# Recognition of a histidine-rich surface on a bacterial auxin-binding protein

The surface covered by the binder in this case was a patchwork of short strand segments and loops on an auxin-binding protein from a Gammaproteobacteria bacterium. It offered several histidines, methionine and proline side chains, and a stretch of accessible backbone. Nothing here rests on a binding experiment: structures and outcomes alike were computed.

Target sequence: MFLMNPAAGDAAETSDGSTPVDSEQGLFKVSYRSSLEPIVINEMHEWVLHVSTPDGQAVDDASISIAGGMPAHNHGLPTNPQVTENLGNGSYRVEGLRFHMRGDWEIVIDISAGEQADRVRIAIRL

Starting sequence of the 88-residue minibinder: SPEALRELLERVRGYMRQFERQARQASPENRQIANRMMGYVRGFMRKYERNGSLSDEEVEILKADLLFLYGLLFDDPAGLEAFARELQ

Predicted complex (target, then binder):
Amino acid sequence: MFLMNPAAGDAAETSDGSTPVDSEQGLFKVSYRSSLEPIVINEMHEWVLHVSTPDGQAVDDASISIAGGMPAHNHGLPTNPQVTENLGNGSYRVEGLRFHMRGDWEIVIDISAGEQADRVRIAIRL
Amino acid sequence: SPEALRELLERVRGYMRQFERQARQASPENRQIANRMMGYVRGFMRKYERNGSLSDEEVEILKADLLFLYGLLFDDPAGLEAFARELQ
Repeated sequence: MFLMNPAAGDAAETSDGSTPVDSEQGLFKVSYRSSLEPIVINEMHEWVLHVSTPDGQAVDDASISIAGGMPAHNHGLPTNPQVTENLGNGSYRVEGLRFHMRGDWEIVIDISAGEQADRVRIAIRL
Repeated sequence: SPEALRELLERVRGYMRQFERQARQASPENRQIANRMMGYVRGFMRKYERNGSLSDEEVEILKADLLFLYGLLFDDPAGLEAFARELQ
């Protein structure tokens, strides 16, 4: 029982979503805005994702899939979030977000545009 | 306590039969969601059968999954509150 919780447990930056996160191969930058600020446990809500290139150009032709869960427990999301609308200028509406309990969640976003494909992981601490 | 956990898991078998029946009558969307969540509950049940235990955190997740399933499958706010108390 130590006061020294691993600071490394905070390596995955959890933020308000406005700071873009680089995709794993560096092909895209992704930020999000939640319709709930703060996110409320077990409330269905939506996000707006913004997808850009490393140079800041909006990516308007992305095919996006969303998954997630609590990786420490090999437990997925209770719902099936989906992109429901391409809003233009690199923005995409995602409906069906719901986190049914407190915990360390991860949202996994797979992005395909033209011949490029990449993945972003977003940490959500609730 | 080990005895409380054993009693909980015995009740979970009954809850799961009830949820399975109700899911067959649910909308296609809710049935898909319920089936996935019941899969996680079955995972906890199998782990308990194999190891004889679950961690406190795993018990919290199990209870949250059961509450989610009840709320999804039954349109009964008072029943949901009673169910939550039963899980305590």

Two binder helices met the target. From helix 2, R36 hydrogen-bonded to the backbone of target L77 and T79, M37 lay against H75, P78 and H100, Y40 covered H75 and G76, and F44 touched H75. From helix 3, E57 hydrogen-bonded to target H73 and D65 to H75 and H100, while I61, A64 and F68 supplied nonpolar contacts.

Each candidate was made from, and compared with, the best design at that point, called the parent. Substitutions always refer to the binder.

## Q32H

The binder with Q32H was predicted to bind about as avidly as the parent, which was retained. Q32, on helix 2, only grazed target N80, and histidine found no lasting partner. Little seems to have been at stake in this exchange at the rim.

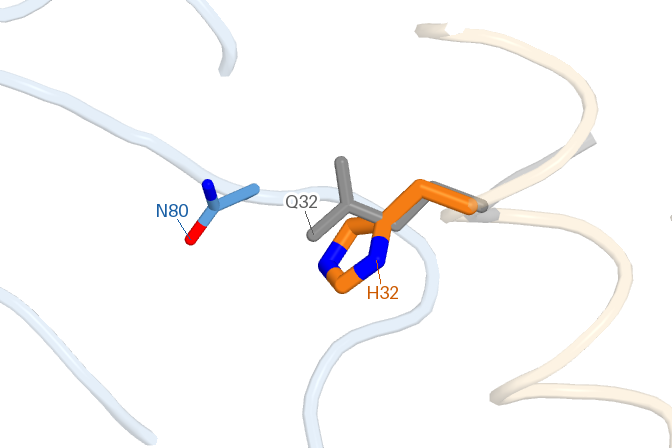
Q32H beside target N80, with the old side chain in gray, the new one in orange and target residues in blue. Only one of the repeated predictions is pictured each time, with dashes for its possible hydrogen bonds; the description keeps to bonds found in a majority of the models.

## R36V

Carrying R36V, the binder formed a weaker predicted interaction than the parent. Arginine had reached from helix 2 to the backbone of target L77 and T79, whereas valine made no persistent contact. A short hydrocarbon side chain cannot donate hydrogen bonds to backbone carbonyls, which probably explains the loss.

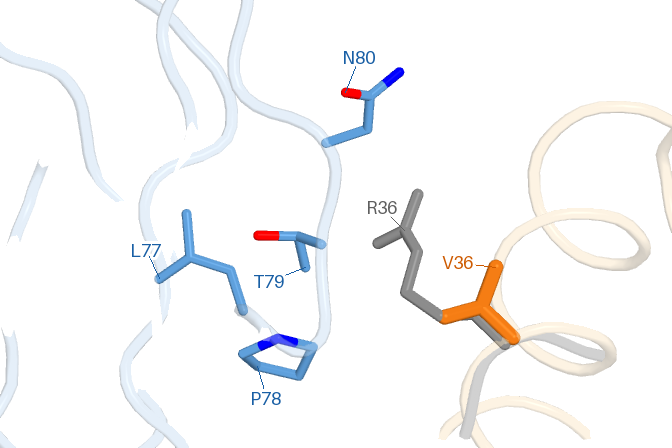
R36V with target L77, P78, T79 and N80.

## R36K

The computed effect of R36K was beneficial, and this candidate became the parent. Lysine preserved the hydrogen bonds to the backbone of target L77 and T79 and added one to N80. Its compact ammonium group, on a flexible stem, may have fitted among these acceptors more easily than arginine's broad, flat guanidinium.

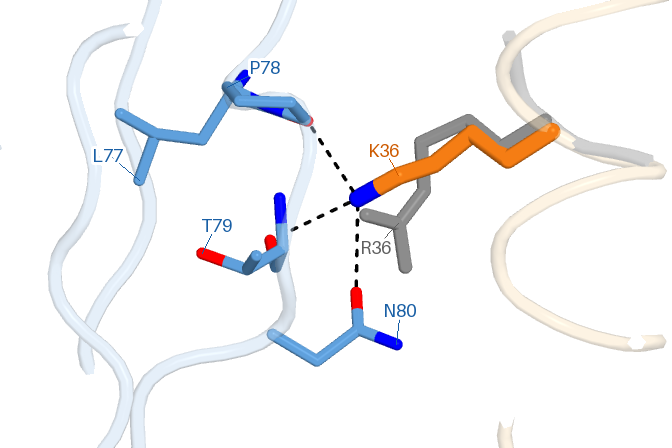
R36K with target L77, P78, T79 and N80.

## F68E

The binder with F68E was expected to bind less avidly than the parent. On helix 3, phenylalanine had rested against target P78, R98 and H100. Glutamate still met P78 and formed a salt bridge with R98, but it left H100, and binder M37 lost touch with H75 and H100. The ion pair apparently did not repay the loss of a broad nonpolar face.

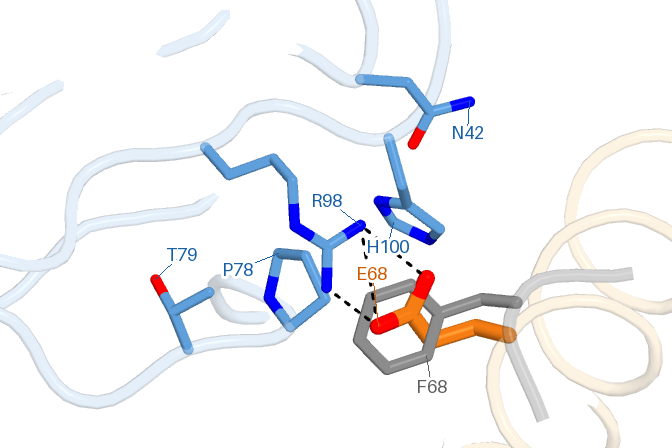
F68E with target N42, P78, T79, R98 and H100.

## E57L

With E57L, the modelled interaction was far weaker than the parent's. The helix 3 glutamate had both touched target H73 and hydrogen-bonded to it; leucine kept only the touch. A new salt bridge between binder E60 and target R102 did not rescue the candidate. The result suggested that a polar, acidic neighbor suited H73 better than a hydrocarbon.

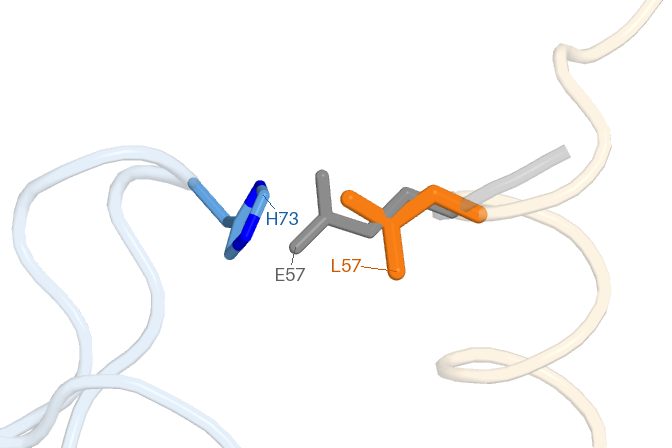
E57L beside target H73.

## Y40A

Y40A was predicted to be severely detrimental. The helix 2 tyrosine had lain across target H75 and G76 and hydrogen-bonded to the G76 backbone. With alanine, the binder could not be placed reliably on the target. Glycine leaves the backbone open to a flat ring, and a methyl group presumably could not cover that space.

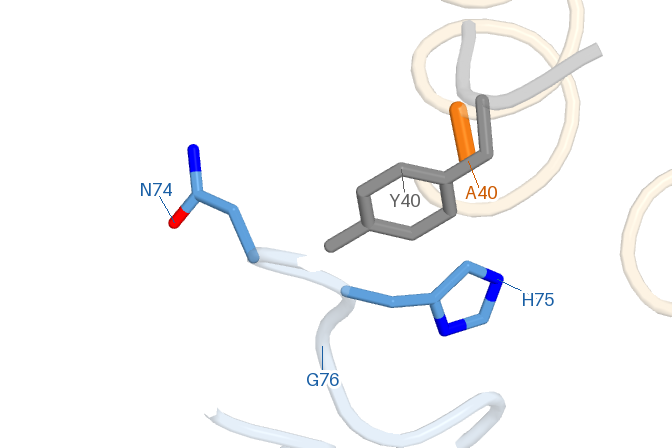
Y40A with target N74, H75 and G76.

## D65S and F68Q

The binder with D65S and F68Q was expected to bind far less avidly than the parent. D65 had hydrogen-bonded to target H75 and H100, beside the contacts of F68 with P78, R98 and H100. No dependable arrangement of the complex emerged. Helix 3 had lost a carboxylate and an aromatic ring together, so the damage could not be apportioned.

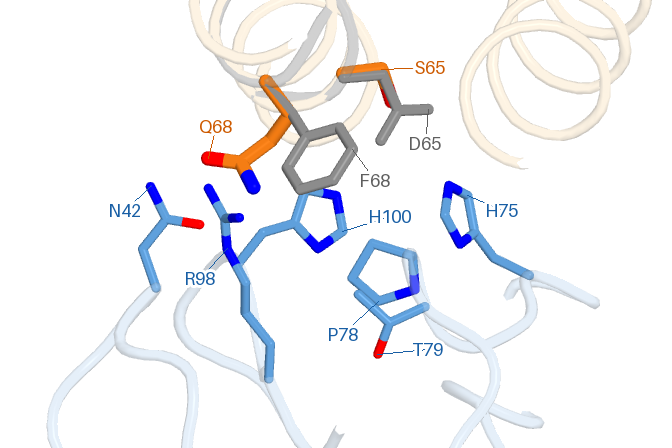
D65S and F68Q, laid onto the parent's pose, with target N42, H75, P78, T79, R98 and H100.

## E60Q

Carrying E60Q, the binder made a weaker computed interaction than the parent. Glutamate and glutamine at this helix 3 position both merely brushed target M101, so the contacts did not explain the difference. Loss of negative charge near target R102 was one possible cause.

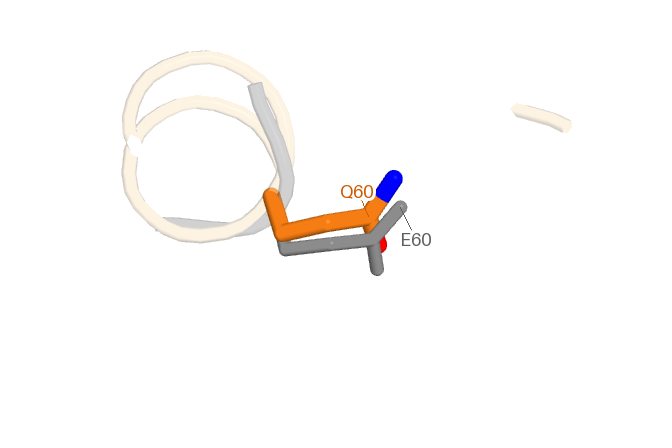
E60Q, with no target residue close enough to be drawn.

## I61L and L69I

The predicted verdict on I61L with L69I was favorable, and both were carried forward. Leucine at 61 met the same target residues as isoleucine had: M70, H73, H75 and M101. Position 69, also on helix 3, had no regular target contact before or after. Binder E60 settled against M101 as A64 withdrew from it. A subtle reseating of the helix may have helped, but neither substitution could be credited alone.

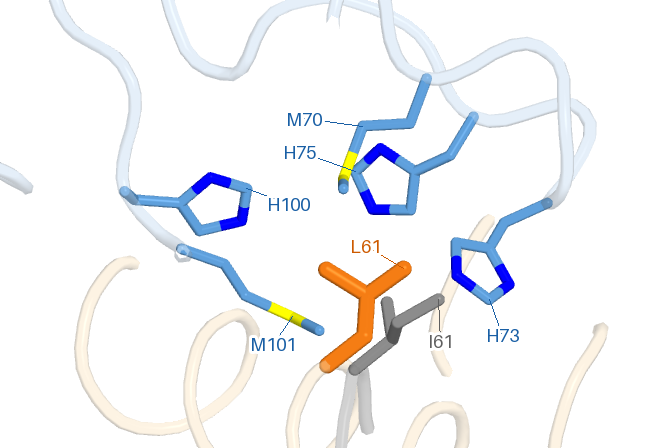
I61L with target M70, H73, H75, H100 and M101.

## K36I and E60S

The binder with K36I and E60S was predicted to bind much less avidly than the new parent. Isoleucine gave up lysine's hydrogen bonds to the backbone of target L77 and T79, as valine had given up arginine's. In this parent, E60 lay against target M101 and R102 and formed a salt bridge with the latter; serine only skimmed M101. Binder E57 also lost its hydrogen bond to H73. Polar losses on both helices probably contributed.

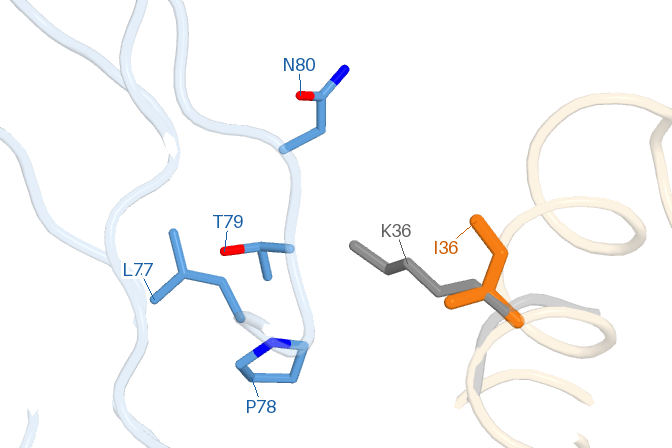
K36I with target L77, P78, T79 and N80.

## Y40Q and E60Q

With Y40Q and E60Q, the modelled interaction fell far below the parent's. Q40 kept the hydrogen bond to the target G76 backbone and the contact with H75, but no longer lay flat against G76. Q60 let go of M101 and R102. E60Q had already been unfavorable in an earlier parent, so the cost of losing the ring was uncertain, but preserving its hydrogen bond did not save this pair.

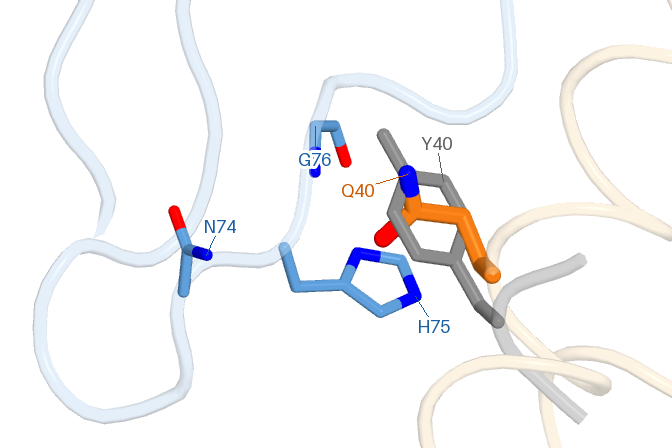
Y40Q with target N74, H75 and G76.

## D65T

The computed effect of D65T was strongly detrimental. Aspartate had linked target H75 and H100 by hydrogen bonds, and with threonine the binder found no convincing placement. A neutral hydroxyl on a branched side chain probably could not replace a carboxylate whose oxygens served both histidines.

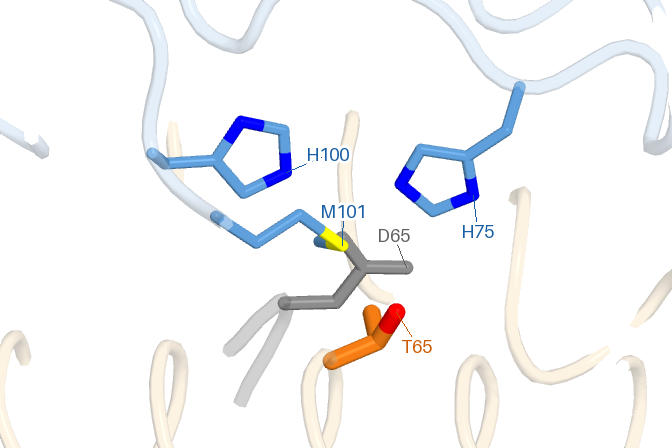
D65T with target H75, H100 and M101.

## Y40T

The binder with Y40T was expected to bind far less avidly than the parent. As with alanine, the complex could not be modelled with confidence. Threonine has a hydroxyl, but it likely lacked both the reach to the target G76 backbone and the breadth to cover H75.

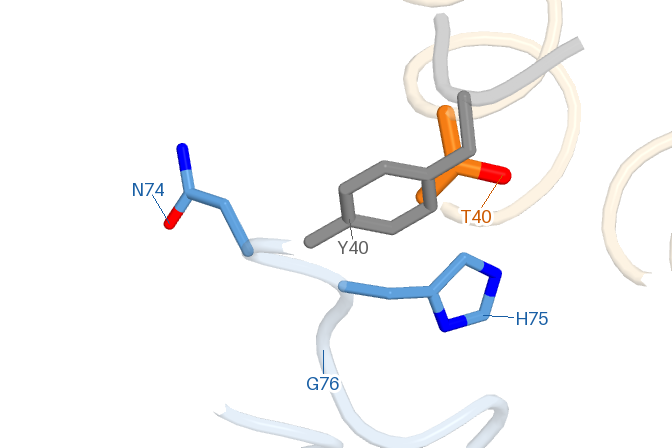
Y40T with target N74, H75 and G76.

## E58R and E60R

Carrying E58R and E60R, the binder formed a weaker predicted interaction than the parent. Position 58 on helix 3 stayed peripheral, glutamate grazing target H73 and arginine grazing A72 and H73. R60 lost the salt bridge to R102 and scarcely reached M101, which binder A64 touched again. Positive charge near R102 was a plausible liability, although the reversals were not examined separately.

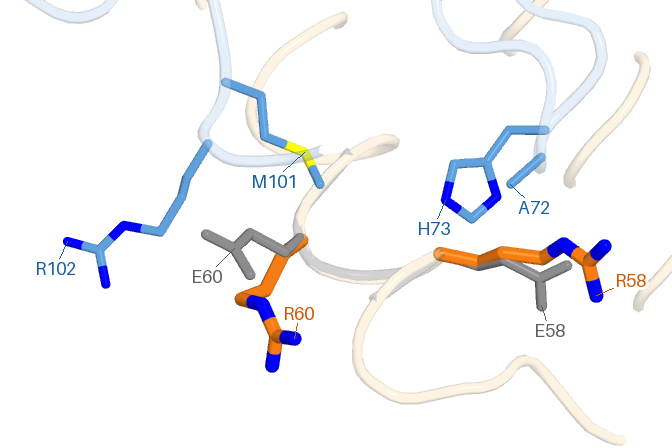
E58R and E60R with target A72, H73, M101 and R102.

## E60R and F68L

E60R with F68L was predicted to be highly detrimental. R60 again gave up the pairing with target R102. F68 had touched P78, T79 and R98 in this parent, while leucine touched P78, R98 and H100. The larger drop than with E58R and E60R hinted that leucine was a poor stand-in for the ring, though this comparison did not isolate it.

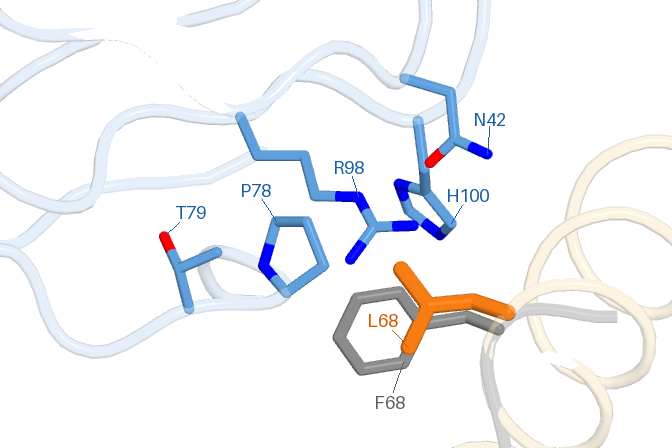
F68L with target N42, P78, T79, R98 and H100.

## Y40H and D65L

The binder with Y40H and D65L was expected to bind much less avidly than the parent. Both original residues had engaged target H75, and without them no trustworthy complex was obtained. Leucine could not reproduce aspartate's hydrogen bonds to H75 and H100, which may have been damaging enough; whether histidine alone could replace Y40 remained open.

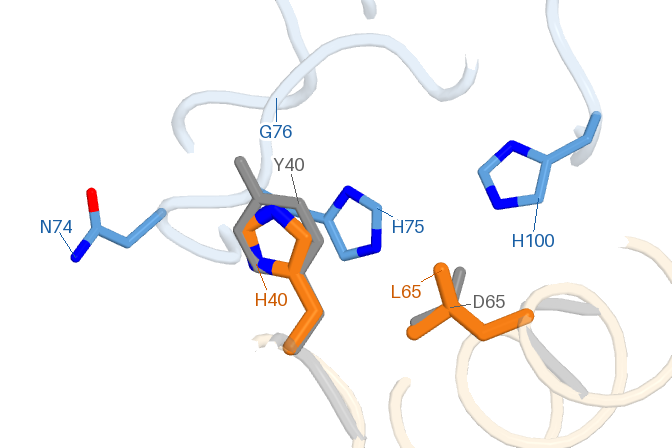
Y40H and D65L, laid onto the parent's pose, with target N74, H75, G76 and H100.

## L61V

With L61V, the computed interaction was weaker than the parent's. Valine still touched target H73, H75 and M101 but fell short of M70, and binder A64 replaced E60 against M101. Leucine and isoleucine had both reached M70, so the smaller side chain probably underfilled the site.

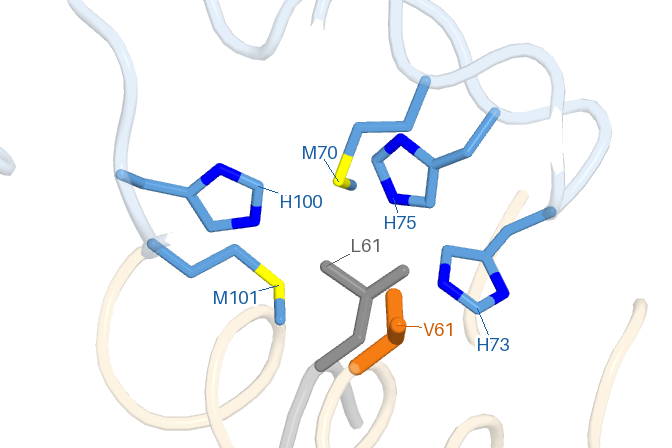
L61V with target M70, H73, H75, H100 and M101.

## M37N

The predicted effect of M37N was beneficial, and it was carried forward. Methionine on helix 2 had lain against target H75, P78 and H100. Asparagine kept only P78 but hydrogen-bonded to its backbone. Binder Q32 gained a hydrogen bond to N80, and Y40 came against L77, moving its backbone hydrogen bond there from G76. A closer polar fit along this loop seemingly outweighed the lost nonpolar contacts. E57 also lost its hydrogen bond to H73, so that bond alone may not explain the earlier cost of E57L.

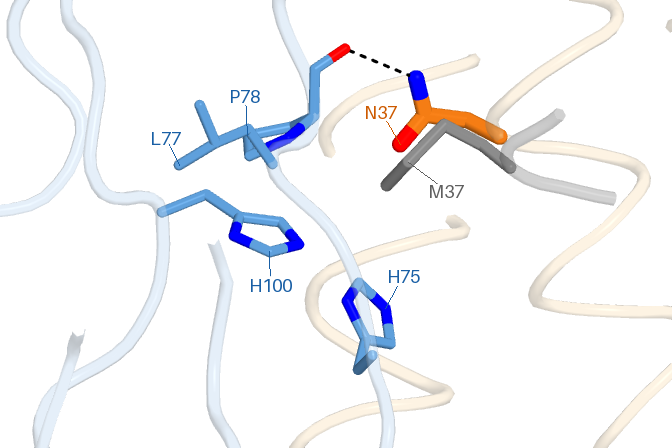
M37N with target H75, L77, P78 and H100.

## What the target favored

The best design combined R36K, M37N, I61L and L69I. It was predicted to bind far better than the starting design, and its interface was modelled with confidence.

Final sequence: SPEALRELLERVRGYMRQFERQARQASPENRQIANKNMGYVRGFMRKYERNGSLSDEEVELLKADLLFIYGLLFDDPAGLEAFARELQ

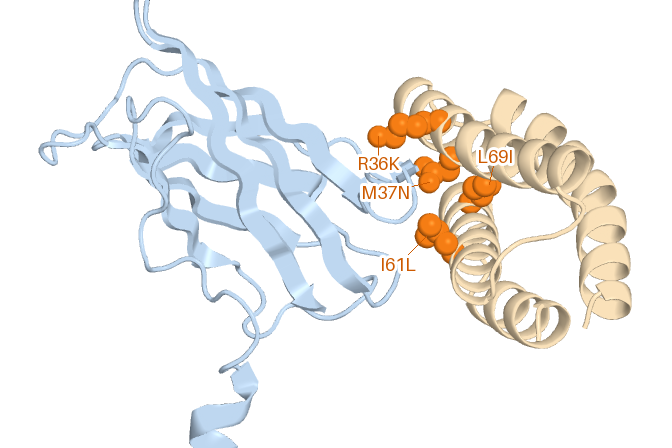
The final complex, with the target in pale blue, the binder in pale orange and side chains that differ from the start as orange spheres.

Along the target loop from L77 to N80, the predictions favored hydrogen-bond donors: lysine at binder position 36 and asparagine at 37, joined by Q32 at the rim. Around target H75, they favored tyrosine at 40, with F44 alongside, and aspartate at 65 bridging to H100. Position 61 called for a hydrophobic side chain long enough to reach target M70, and phenylalanine at 68 suited the patch formed by P78, T79 and R98. Glutamate was preferred at 57, beside target H73, and at 60, near M101 and R102, although in the final model neither kept its polar bond.

The predictions argued against branched hydrocarbons at 36, leucine at 57, small side chains at 40, valine at 61 and removal of the acid at 60 or 65. They also disfavored trading the ring at 68 for a salt bridge.